# Reading a LexA-Family Surface Through a Nanobody

Our target is a LexA family transcriptional regulator from Enterobacterales; its best-known relative, LexA, represses bacterial DNA-damage genes. The site poses a mixed chemical problem. Greasy side chains such as Met31, Ile63, Phe70 and Phe109 want to be covered, yet charged Arg32 and Glu69 sit among them, and strands and loops offer backbone groups that want hydrogen-bonding partners. A binder has to serve both needs.

Here is the target sequence: MGFPSPAADYTEKPISLDALCIHKPHATYFMRAGQAYLRAGIQKGATLVVDASVKPFDGSIVIVALGGEFVVKRLRLHPAPALLPLDYAGTPVPIDLDDMDENNATRIFGVMTYCVNDMRTAEFDDTPYGIDS

Our binder is a nanobody, a single antibody domain that reaches out with three loops, CDR1 to CDR3, on a framework. We number it straight along the chain, not by an antibody scheme.

Here is the starting binder: QVQLQESGGGLVQPGGSLRLSCIASGRTSSIFAVGWFRQVPGKERTFVSGINFIIDSTYYVNSVKGRFTISRDRAKNTVYLQMNSLKPEDTAVYYCAALAQYSDEFYWGQGTQVTVSS

Predicted complex (target, then binder):
């Protein structure tokens, strides 16, 4: 006769998106995706969680001043630093993170950490490649 | 919704100084970064200086480093660009832009003209 062990007393806390996504509330900001970036898993109207205190890393999605505007790009650090489009098919733009030349001025203002898509209004990349051409 | 208004532009001699202001109104507490940009006619707009409100970082392009200073007056919802030792090459329309929480837009002012000539 074996005694049943008590079920492991796993008292689960209720899941909260704030608890999952916001590790540094004082450095975390929310934005809306004004367009879809479907290959990055970002739907139009998604809530984007941006942490201005996170050090950018290889593959991170960054808000950056590039050329004459603020833009959202993917950072590549290897083999050399460059910015890539999120939603595909662009040539990497080489950057120098240690030098702020006016012609190539690039400054990272935050790292996206999470994306919350509203699946009720989901947009999918279901358009065949090369449509209309 | 955030509205930005630049002021402080004008005509100045080389070596002179100007202070630009970017006054924010509306949902100003949502702003987490501001950048200054400038545009010479016939050329693309370029980044000049920026401030990240969250980590209190300031950024400058090399051509203005040591001459320009970006700062913030939180109580007045204003970001300043102090421009010293001005050169003819600094002649441009200067714009401020803001990054704001809960927005799918980047907010822009209408610009202020800075002219550096003798």
């Amino acid at each position: 006769m074996g005694f049943p062990s008590p079920a492991a007393d796993y008292t689960e806390k209720p899941i909260s998106l704030d608890a999952l996504c916001i590790h540094k509330p004082h450095a975390t900001y929310f934005m809306r995706a004004g367009q879809a970036y479907l290959r990055a898993g970002i739907q139009k109207g998604a809530t984007l969680v941006v942490d201005a205190s996170v050090k950018p890393f290889d593959g991170s999605i960054v808000i950056v001043a590039l050329g004459g505007e603020f833009v959202v790009k993917r950072l590549r650090l290897h083999p050399a630093p460059a910015l890539l489009p999120l939603d595909y098919a662009g040539t990497p733009v080489p950057i120098d993170l240690d030098d702020m030349d006016e012609n190539n001025a690039t400054r990272i203002f935050g790292v996206m950490t999470y994306c919350v898509n509203d699946m009720r209004t989901a947009e999918f990349d279901d358009t065949p490649y090369g449509i209309d051409s | 919704q955030v509205q930005l208004q630049e002021s402080g532009g004008g005509l100045v001699q080389p070596g002179g100084s100007l202070r630009l202001s970017c006054i924010a109104s509306g949902r100003t507490s949502s702003i987490f970064a501001v950048g200054w940009f400038r545009q010479v006619p016939g050329k693309e707009r370029t980044f000049v200086s920026g401030i990240n409100f969250i980590i209190d970082s300031t950024y400058y392009v090399n051509s203005v480093k040591g001459r320009f200073t970006i700062s913030r007056d939180r109580a007045k919802n204003t970001v300043y660009l102090q421009m010293n030792s001005l050169k003819p090459e600094d002649t441009a329309v200067y714009y401020c832009a803001a990054l704001a929480q809960y927005s799918d837009e980047f907010y822009w002012g209408q610009g202020t003209q800075v002219t550096v000539s003798s």

Nobody has measured binding here; the structures and the effects alike are computed by a model. Each mutant is built on the incumbent, the best design so far.

## 1. N52M + Q101L

The first mutant swaps Asn52 in CDR2 for Met and Gln101 in CDR3 for Leu. Its predicted affinity, set against the incumbent, comes out behind, so the incumbent stays.

In the incumbent, the Asn52 side chain hydrogen-bonds to the backbone of target Phe109, while Gln101 rests on target Tyr29. The mutant's placement is too uncertain to read new contacts from. Met is a poor substitute for Asn as a hydrogen-bonding partner, which may be part of the cost, but the two swaps can't be separated.

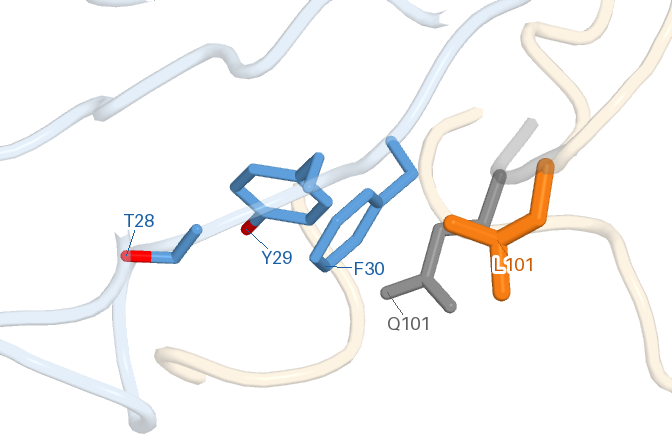
Close-up of Q101L near target residues Thr28, Tyr29 and Phe30, with the old side chain in gray, the new one in orange and the target in blue. The close-ups each come from a single predicted structure, whose polar contacts are dashed; the text follows the consensus of the predictions, so the two can differ.

## 2. I54L

Ile54, in CDR2, becomes Leu. I54L is worth a look because it leaves predicted binding about where it was, and the incumbent stays.

Ile54 sits against target Ala27 and Tyr29, and Leu54 touches the same pair. The two side chains are equally greasy and nearly the same size, so a level result is what we might expect. A few contacts shift elsewhere, including the loss of Ala33's contact with target Phe109, without a visible net effect.

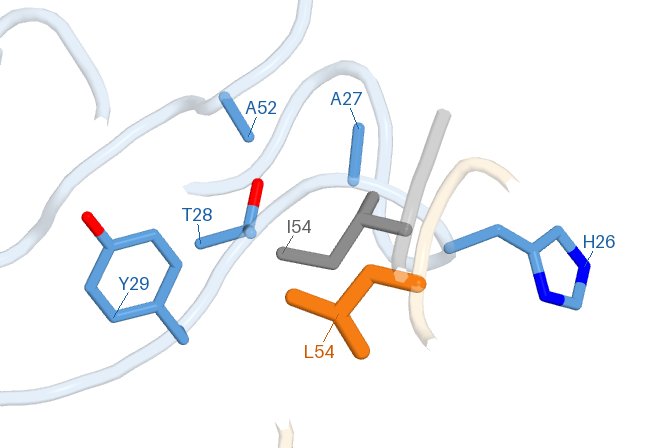
Close-up of I54L, with target residues His26, Ala27, Thr28, Tyr29 and Ala52.

## 3. L99Y + D104F

Two CDR3 swaps come together: Leu99 to Tyr and Asp104 to Phe. With the incumbent as the baseline, the pair lowers predicted affinity by a wide margin. The incumbent stays.

Leu99 covers target Ile63, Phe70 and Phe109; Asp104 lies against target Arg32 and Gly34. The model offers no dependable pose for the mutant. Our inference is that trading an acid near Arg32 for a neutral ring gives up favorable charge, though Tyr99 may share the blame.

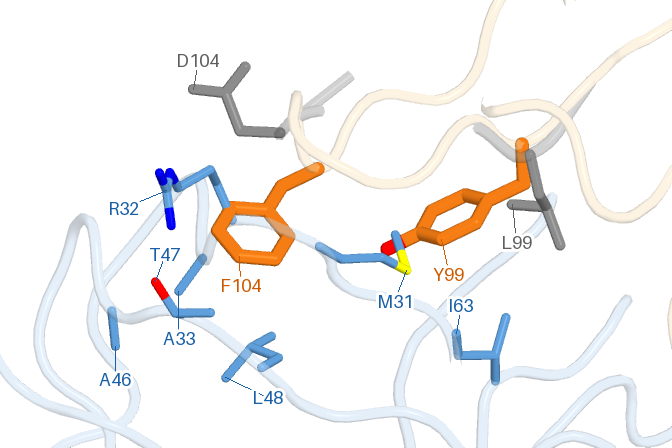
Close-up of D104F and L99Y, laid onto the earlier design's pose, with target residues including Met31, Arg32, Ala33 and Ile63.

## 4. F106E

Phe106, late in CDR3, becomes Glu. The predicted affinity of this mutant, set against the incumbent, comes out behind, and the incumbent stays.

Phe106 covers target Met31 and Phe70. Where Glu106 ends up is unclear, because the model doesn't settle on an arrangement. Still, this is a single swap, so the loss belongs to it, and a likely reason is simple: a negative charge is a poor match for two greasy neighbors.

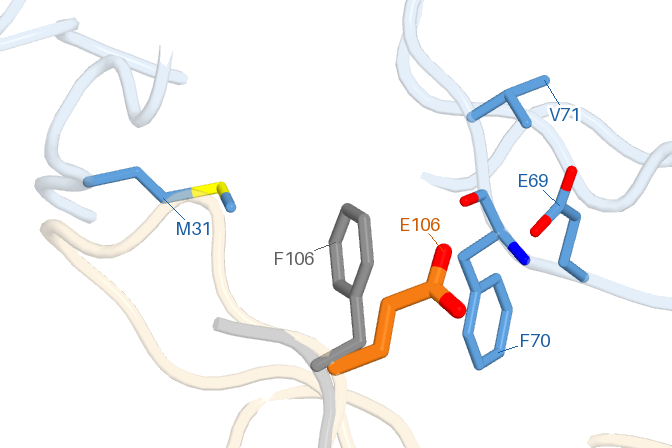
Close-up of F106E, laid onto the earlier design's pose, with target residues Met31, Glu69, Phe70 and Val71.

## 5. L99F + Y102R

Leu99 becomes Phe, and its CDR3 neighbor Tyr102 becomes Arg. This pair is worth a look because it is predicted to impair binding severely. The incumbent stays.

Leu99 is still on target Ile63, Phe70 and Phe109. Tyr102 lies on target Phe30 and pairs with it backbone to backbone. No trustworthy contacts emerge for the mutant. Replacing an aromatic ring beside Phe30 with a charged chain plausibly hurts, but the result can't tell us which swap does the damage.

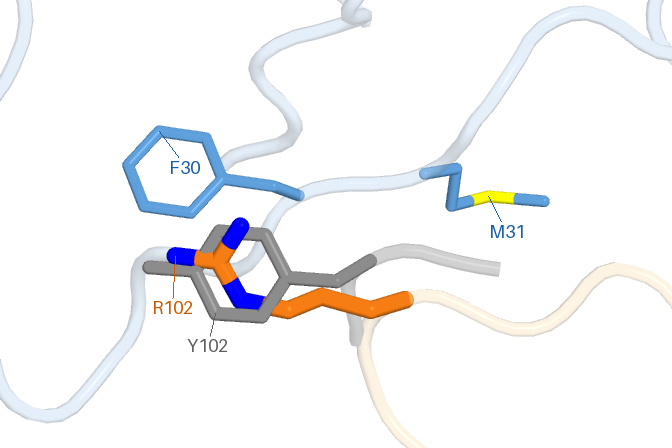
Close-up of Y102R, with target residues Phe30 and Met31.

## 6. S103I

Ser103, in the middle of CDR3, becomes Ile. With the incumbent as the baseline, S103I raises predicted affinity by a large step, and this mutant becomes the new incumbent.

Ser103 offers only a backbone-to-backbone hydrogen bond with target Arg32. Ile103 keeps that bond and adds side-chain contact with target Met31, Ala33, Tyr37, Leu48 and Met112. The neighbors adjust too: Tyr102 moves from Phe30 to Arg32. The likely gain is greasy surface covering greasy surface, where a small polar side chain did little.

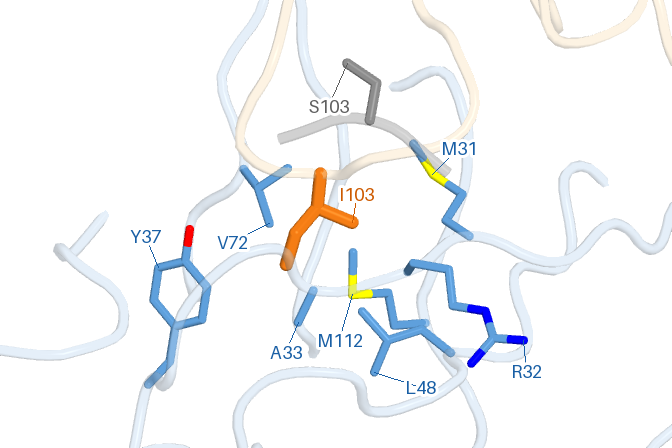
Close-up of S103I, the old binder laid onto the new pose, with target residues including Met31, Ala33, Tyr37, Leu48 and Met112.

## 7. F32A

Phe32, in CDR1, is cut back to Ala. The predicted affinity of the mutant, set against the incumbent, comes out behind, so S103I stays the incumbent.

Phe32 spans target Tyr29, Phe30 and Met31; Ala32 reaches only Tyr29. Leu99 also changes partners, gaining Met31 but giving up Phe70 and Phe109. The simplest reading is size: Ala is too small to cover what the ring covered.

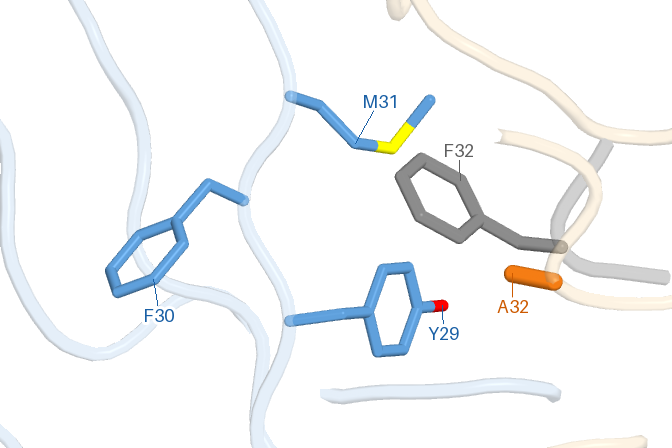
Close-up of F32A, with target residues Tyr29, Phe30 and Met31.

## 8. S57R + L99F

Ser57, in CDR2, becomes Arg, and Leu99 becomes Phe. The pair is worth a look because it improves predicted binding, and it becomes the new incumbent.

Ser57 has no steady partner; the Arg57 side chain hydrogen-bonds to the backbone of target Ala52. Phe99 keeps Ile63 and Phe70, adds Met31 and Val72, and leaves Phe109. Meanwhile the framework loses two polar links to target Glu102, from Arg38 and Thr46. A larger greasy side chain at 99 may help, but Arg57 could equally matter. L99F also appeared in the failing pair with Y102R, so its effect seems to depend on its company or the background.

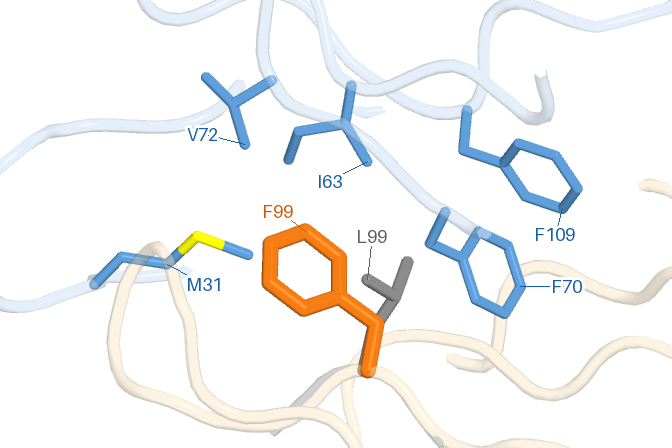
Close-up of L99F, with target residues Met31, Ile63, Phe70, Val72 and Phe109.

## 9. I54P + F106N

Ile54 becomes Pro, and Phe106 becomes Asn. With the incumbent as the baseline, this pair raises predicted affinity, and we carry it forward.

Pro54 holds the same neighbors as Ile54: target Ala27, Tyr29 and Ala52. Asn106 still touches target Phe70, and its side chain now hydrogen-bonds to that residue's backbone. Arg57's bond to Ala52 disappears in the process. Asn is polar but uncharged, which may be why it suits a spot where Glu fared poorly; how much Pro54 adds is unknown.

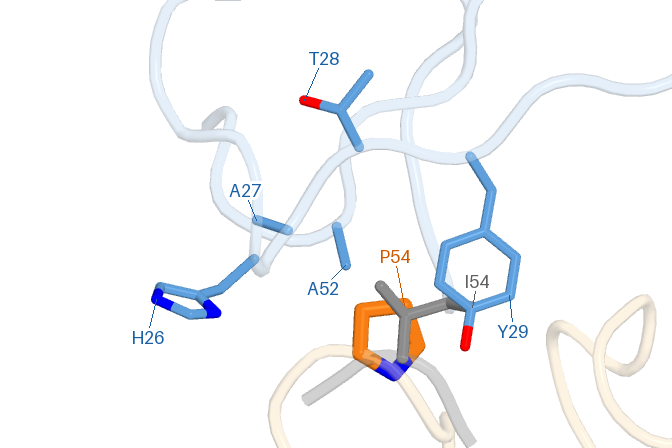
Close-up of I54P, with target residues His26, Ala27, Thr28, Tyr29 and Ala52.

## 10. D104L

Asp104, in CDR3, becomes Leu. The predicted affinity of this mutant, set against the incumbent, comes out behind, and the incumbent stays.

The Asp104 side chain now hydrogen-bonds to the backbone of target Gly34 and Gln35, and to Tyr37. Leu104 gives all that up for contact with Tyr37, Val71 and Val72. More greasy contact doesn't make up the difference in the model, presumably because Leu cannot replace those hydrogen bonds.

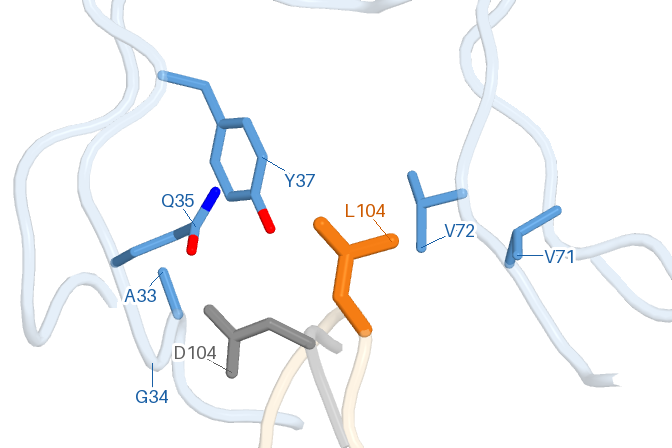
Close-up of D104L, with target residues Ala33, Gly34, Gln35, Tyr37, Val71 and Val72.

## 11. I103L

Ile103, the earlier S103I swap, becomes Leu. I103L is worth a look because it barely moves predicted binding either way, and the incumbent stays.

Both side chains cover target Ala33, Tyr37, Leu48 and Met112, and both keep the backbone pairing with Arg32. Leu trades contact with Met31 and Arg32 for Val72. This spot seems to want greasy bulk without being fussy about its shape.

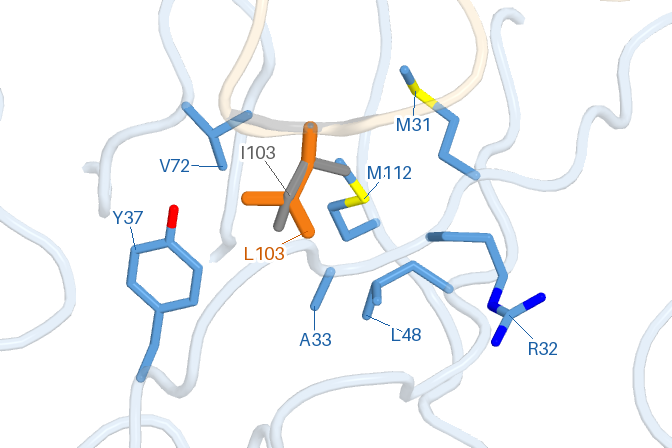
Close-up of I103L, with target residues including Met31, Ala33, Tyr37, Leu48, Val72 and Met112.

## 12. I51P + N106G

Ile51, in CDR2, becomes Pro, and Asn106 becomes Gly. With the incumbent as the baseline, the pair lowers predicted affinity drastically. The incumbent stays.

Ile51 only grazes target Phe109, and Pro51 has no steady partner. Gly106 has no side chain to bond to Phe70's backbone. The whole binder shifts: Phe32 loses Val50, Ala52 and Ile63, while Arg38 and Thr46 regain Glu102. Losing Asn106's bond may contribute, but the contacts don't show which swap drives the shift.

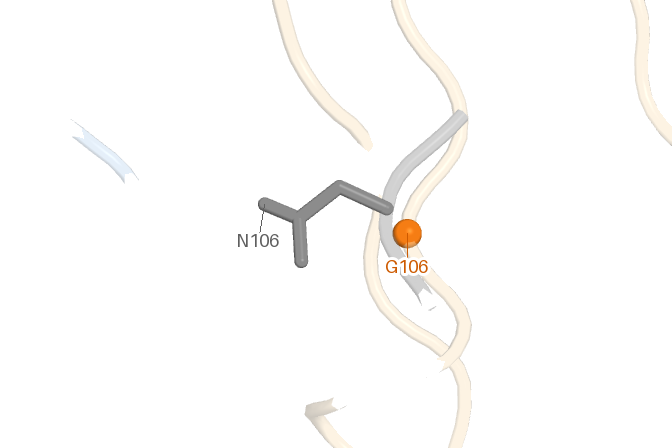
Close-up of N106G, the old binder laid onto the new pose, with no target residue close enough to be drawn.

## 13. A33N + Y59F

Ala33, in CDR1, becomes Asn, and Tyr59, in CDR2, becomes Phe. The pair's predicted affinity, set against the incumbent, comes out far behind, and the incumbent stays.

Ala33 sits on target Phe70 and Phe109. Tyr59 runs along Thr106 to Phe109, and its side chain hydrogen-bonds to the backbone of Ile108. The mutant's pose is too unsure to interpret. Phe lacks the hydroxyl needed for that bond, a plausible cost, but Asn33 may matter as much.

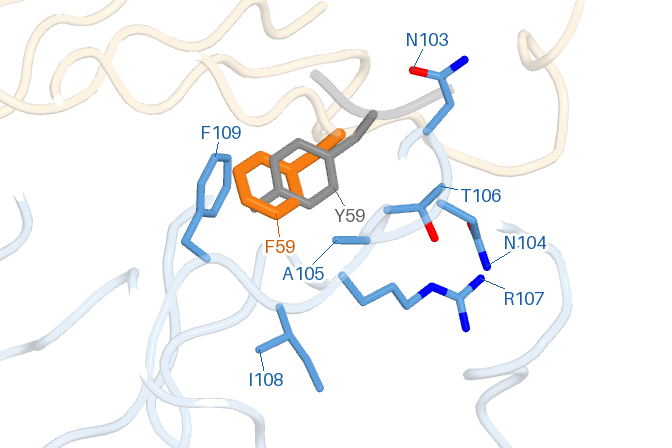
Close-up of Y59F, with target residues including Asn103, Thr106, Arg107, Ile108 and Phe109.

## 14. G35H + P54Q

Gly35, at the end of CDR1, becomes His, and Pro54 becomes Gln. This pair is worth a look because it is predicted to impair binding heavily. The incumbent stays.

Gly35 makes only slight contact with target Phe70; Pro54 covers Ala27, Tyr29 and Ala52. Again the model gives no reliable picture of the mutant. A bulky His in place of Gly may crowd the interface, though the polar Gln54 is also a suspect.

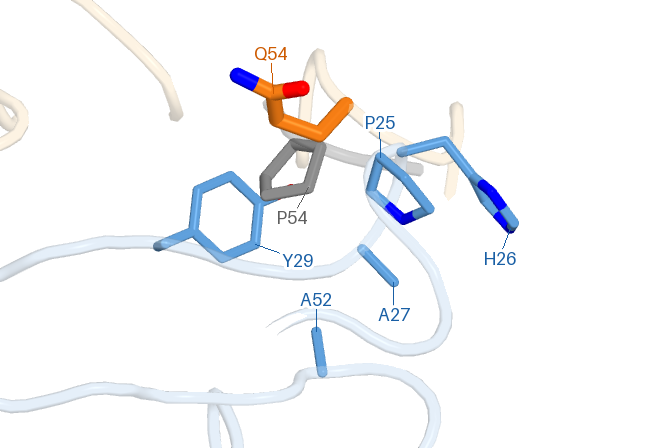
Close-up of P54Q, with target residues Pro25, His26, Ala27, Tyr29 and Ala52.

## 15. F32L + G50I

Phe32 becomes Leu, and Gly50, at the start of CDR2, becomes Ile. With the incumbent as the baseline, the pair lowers predicted affinity by a wide margin, and the incumbent stays.

Phe32 now reaches target Tyr29, Val50, Ala52, Ile63, Phe109 and Gly110. Leu32 keeps only Tyr29 and picks up Met31. Ile50 gains Phe70, yet framework contacts with Gly68, Glu69 and Phe109 fall away. Leu's smaller reach may explain part of this; added bulk at 50 may explain the rest.

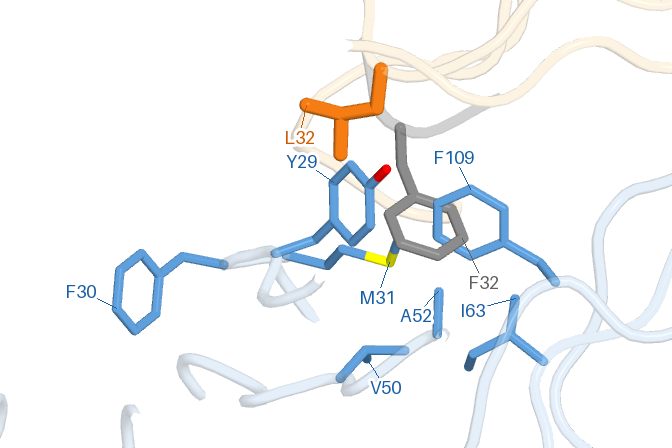
Close-up of F32L, with target residues including Tyr29, Met31, Val50, Ala52, Ile63 and Phe109.

## 16. S30T

Ser30, in CDR1, becomes Thr. The predicted affinity of the mutant, set against the incumbent, comes out even, so the incumbent stays.

Ser30 only brushes target Tyr29, and Thr30 does the same. Thr is similar in size and polarity, so with so little contact at stake, a flat result is unsurprising.

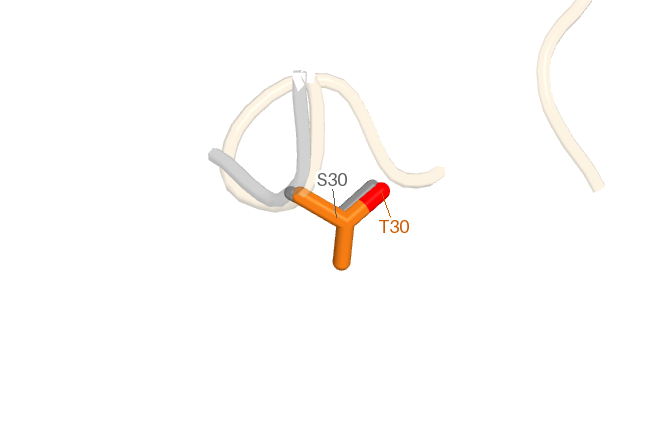
Close-up of S30T, with no target residue close enough to be drawn.

## What this target wants from a binder

The overall best is the I54P + F106N mutant, which also carries S103I, S57R and L99F. It is predicted to bind far better than the starting design.

Here is the final binder: QVQLQESGGGLVQPGGSLRLSCIASGRTSSIFAVGWFRQVPGKERTFVSGINFPIDRTYYVNSVKGRFTISRDRAKNTVYLQMNSLKPEDTAVYYCAAFAQYIDENYWGQGTQVTVSS

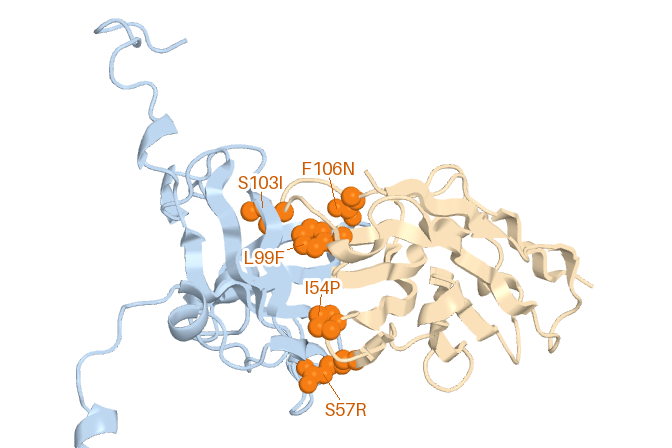
The whole final complex, target in pale blue and binder in pale orange, with the side chains that differ from the start as orange spheres.

The predictions favor a greasy CDR3 center. Position 103 gives the clearest lesson: Ile far outdoes Ser, and Leu matches Ile against the patch around Ala33, Leu48 and Met112. Position 32 favors a large aromatic: Ala alone loses ground, and Leu fails in company with G50I. At 99, Leu and Phe both appear in good designs, while Tyr appears only in a failing pair.

Polar groups earn their place where they meet the target's backbone. Asp104 is worth keeping, since Leu alone does worse and Phe falls in a pair. At 106, Asn sits in the best design, Glu alone loses to Phe, and Gly falls in a pair. Asn52 and Tyr59 make similar bonds, but their replacements were tested only alongside other swaps, so their importance is likely rather than shown.

Position 54 accepts Ile or Leu equally, and Pro belongs to a winning pair; Gln is doubtful. Position 30 tolerates Ser or Thr. The predictions advise caution with charge against Phe70 and, more tentatively, with added bulk at Ala33, Gly35 and Gly50. The broad advice is to cover the greasy patch, and keep polar side chains where backbone partners wait.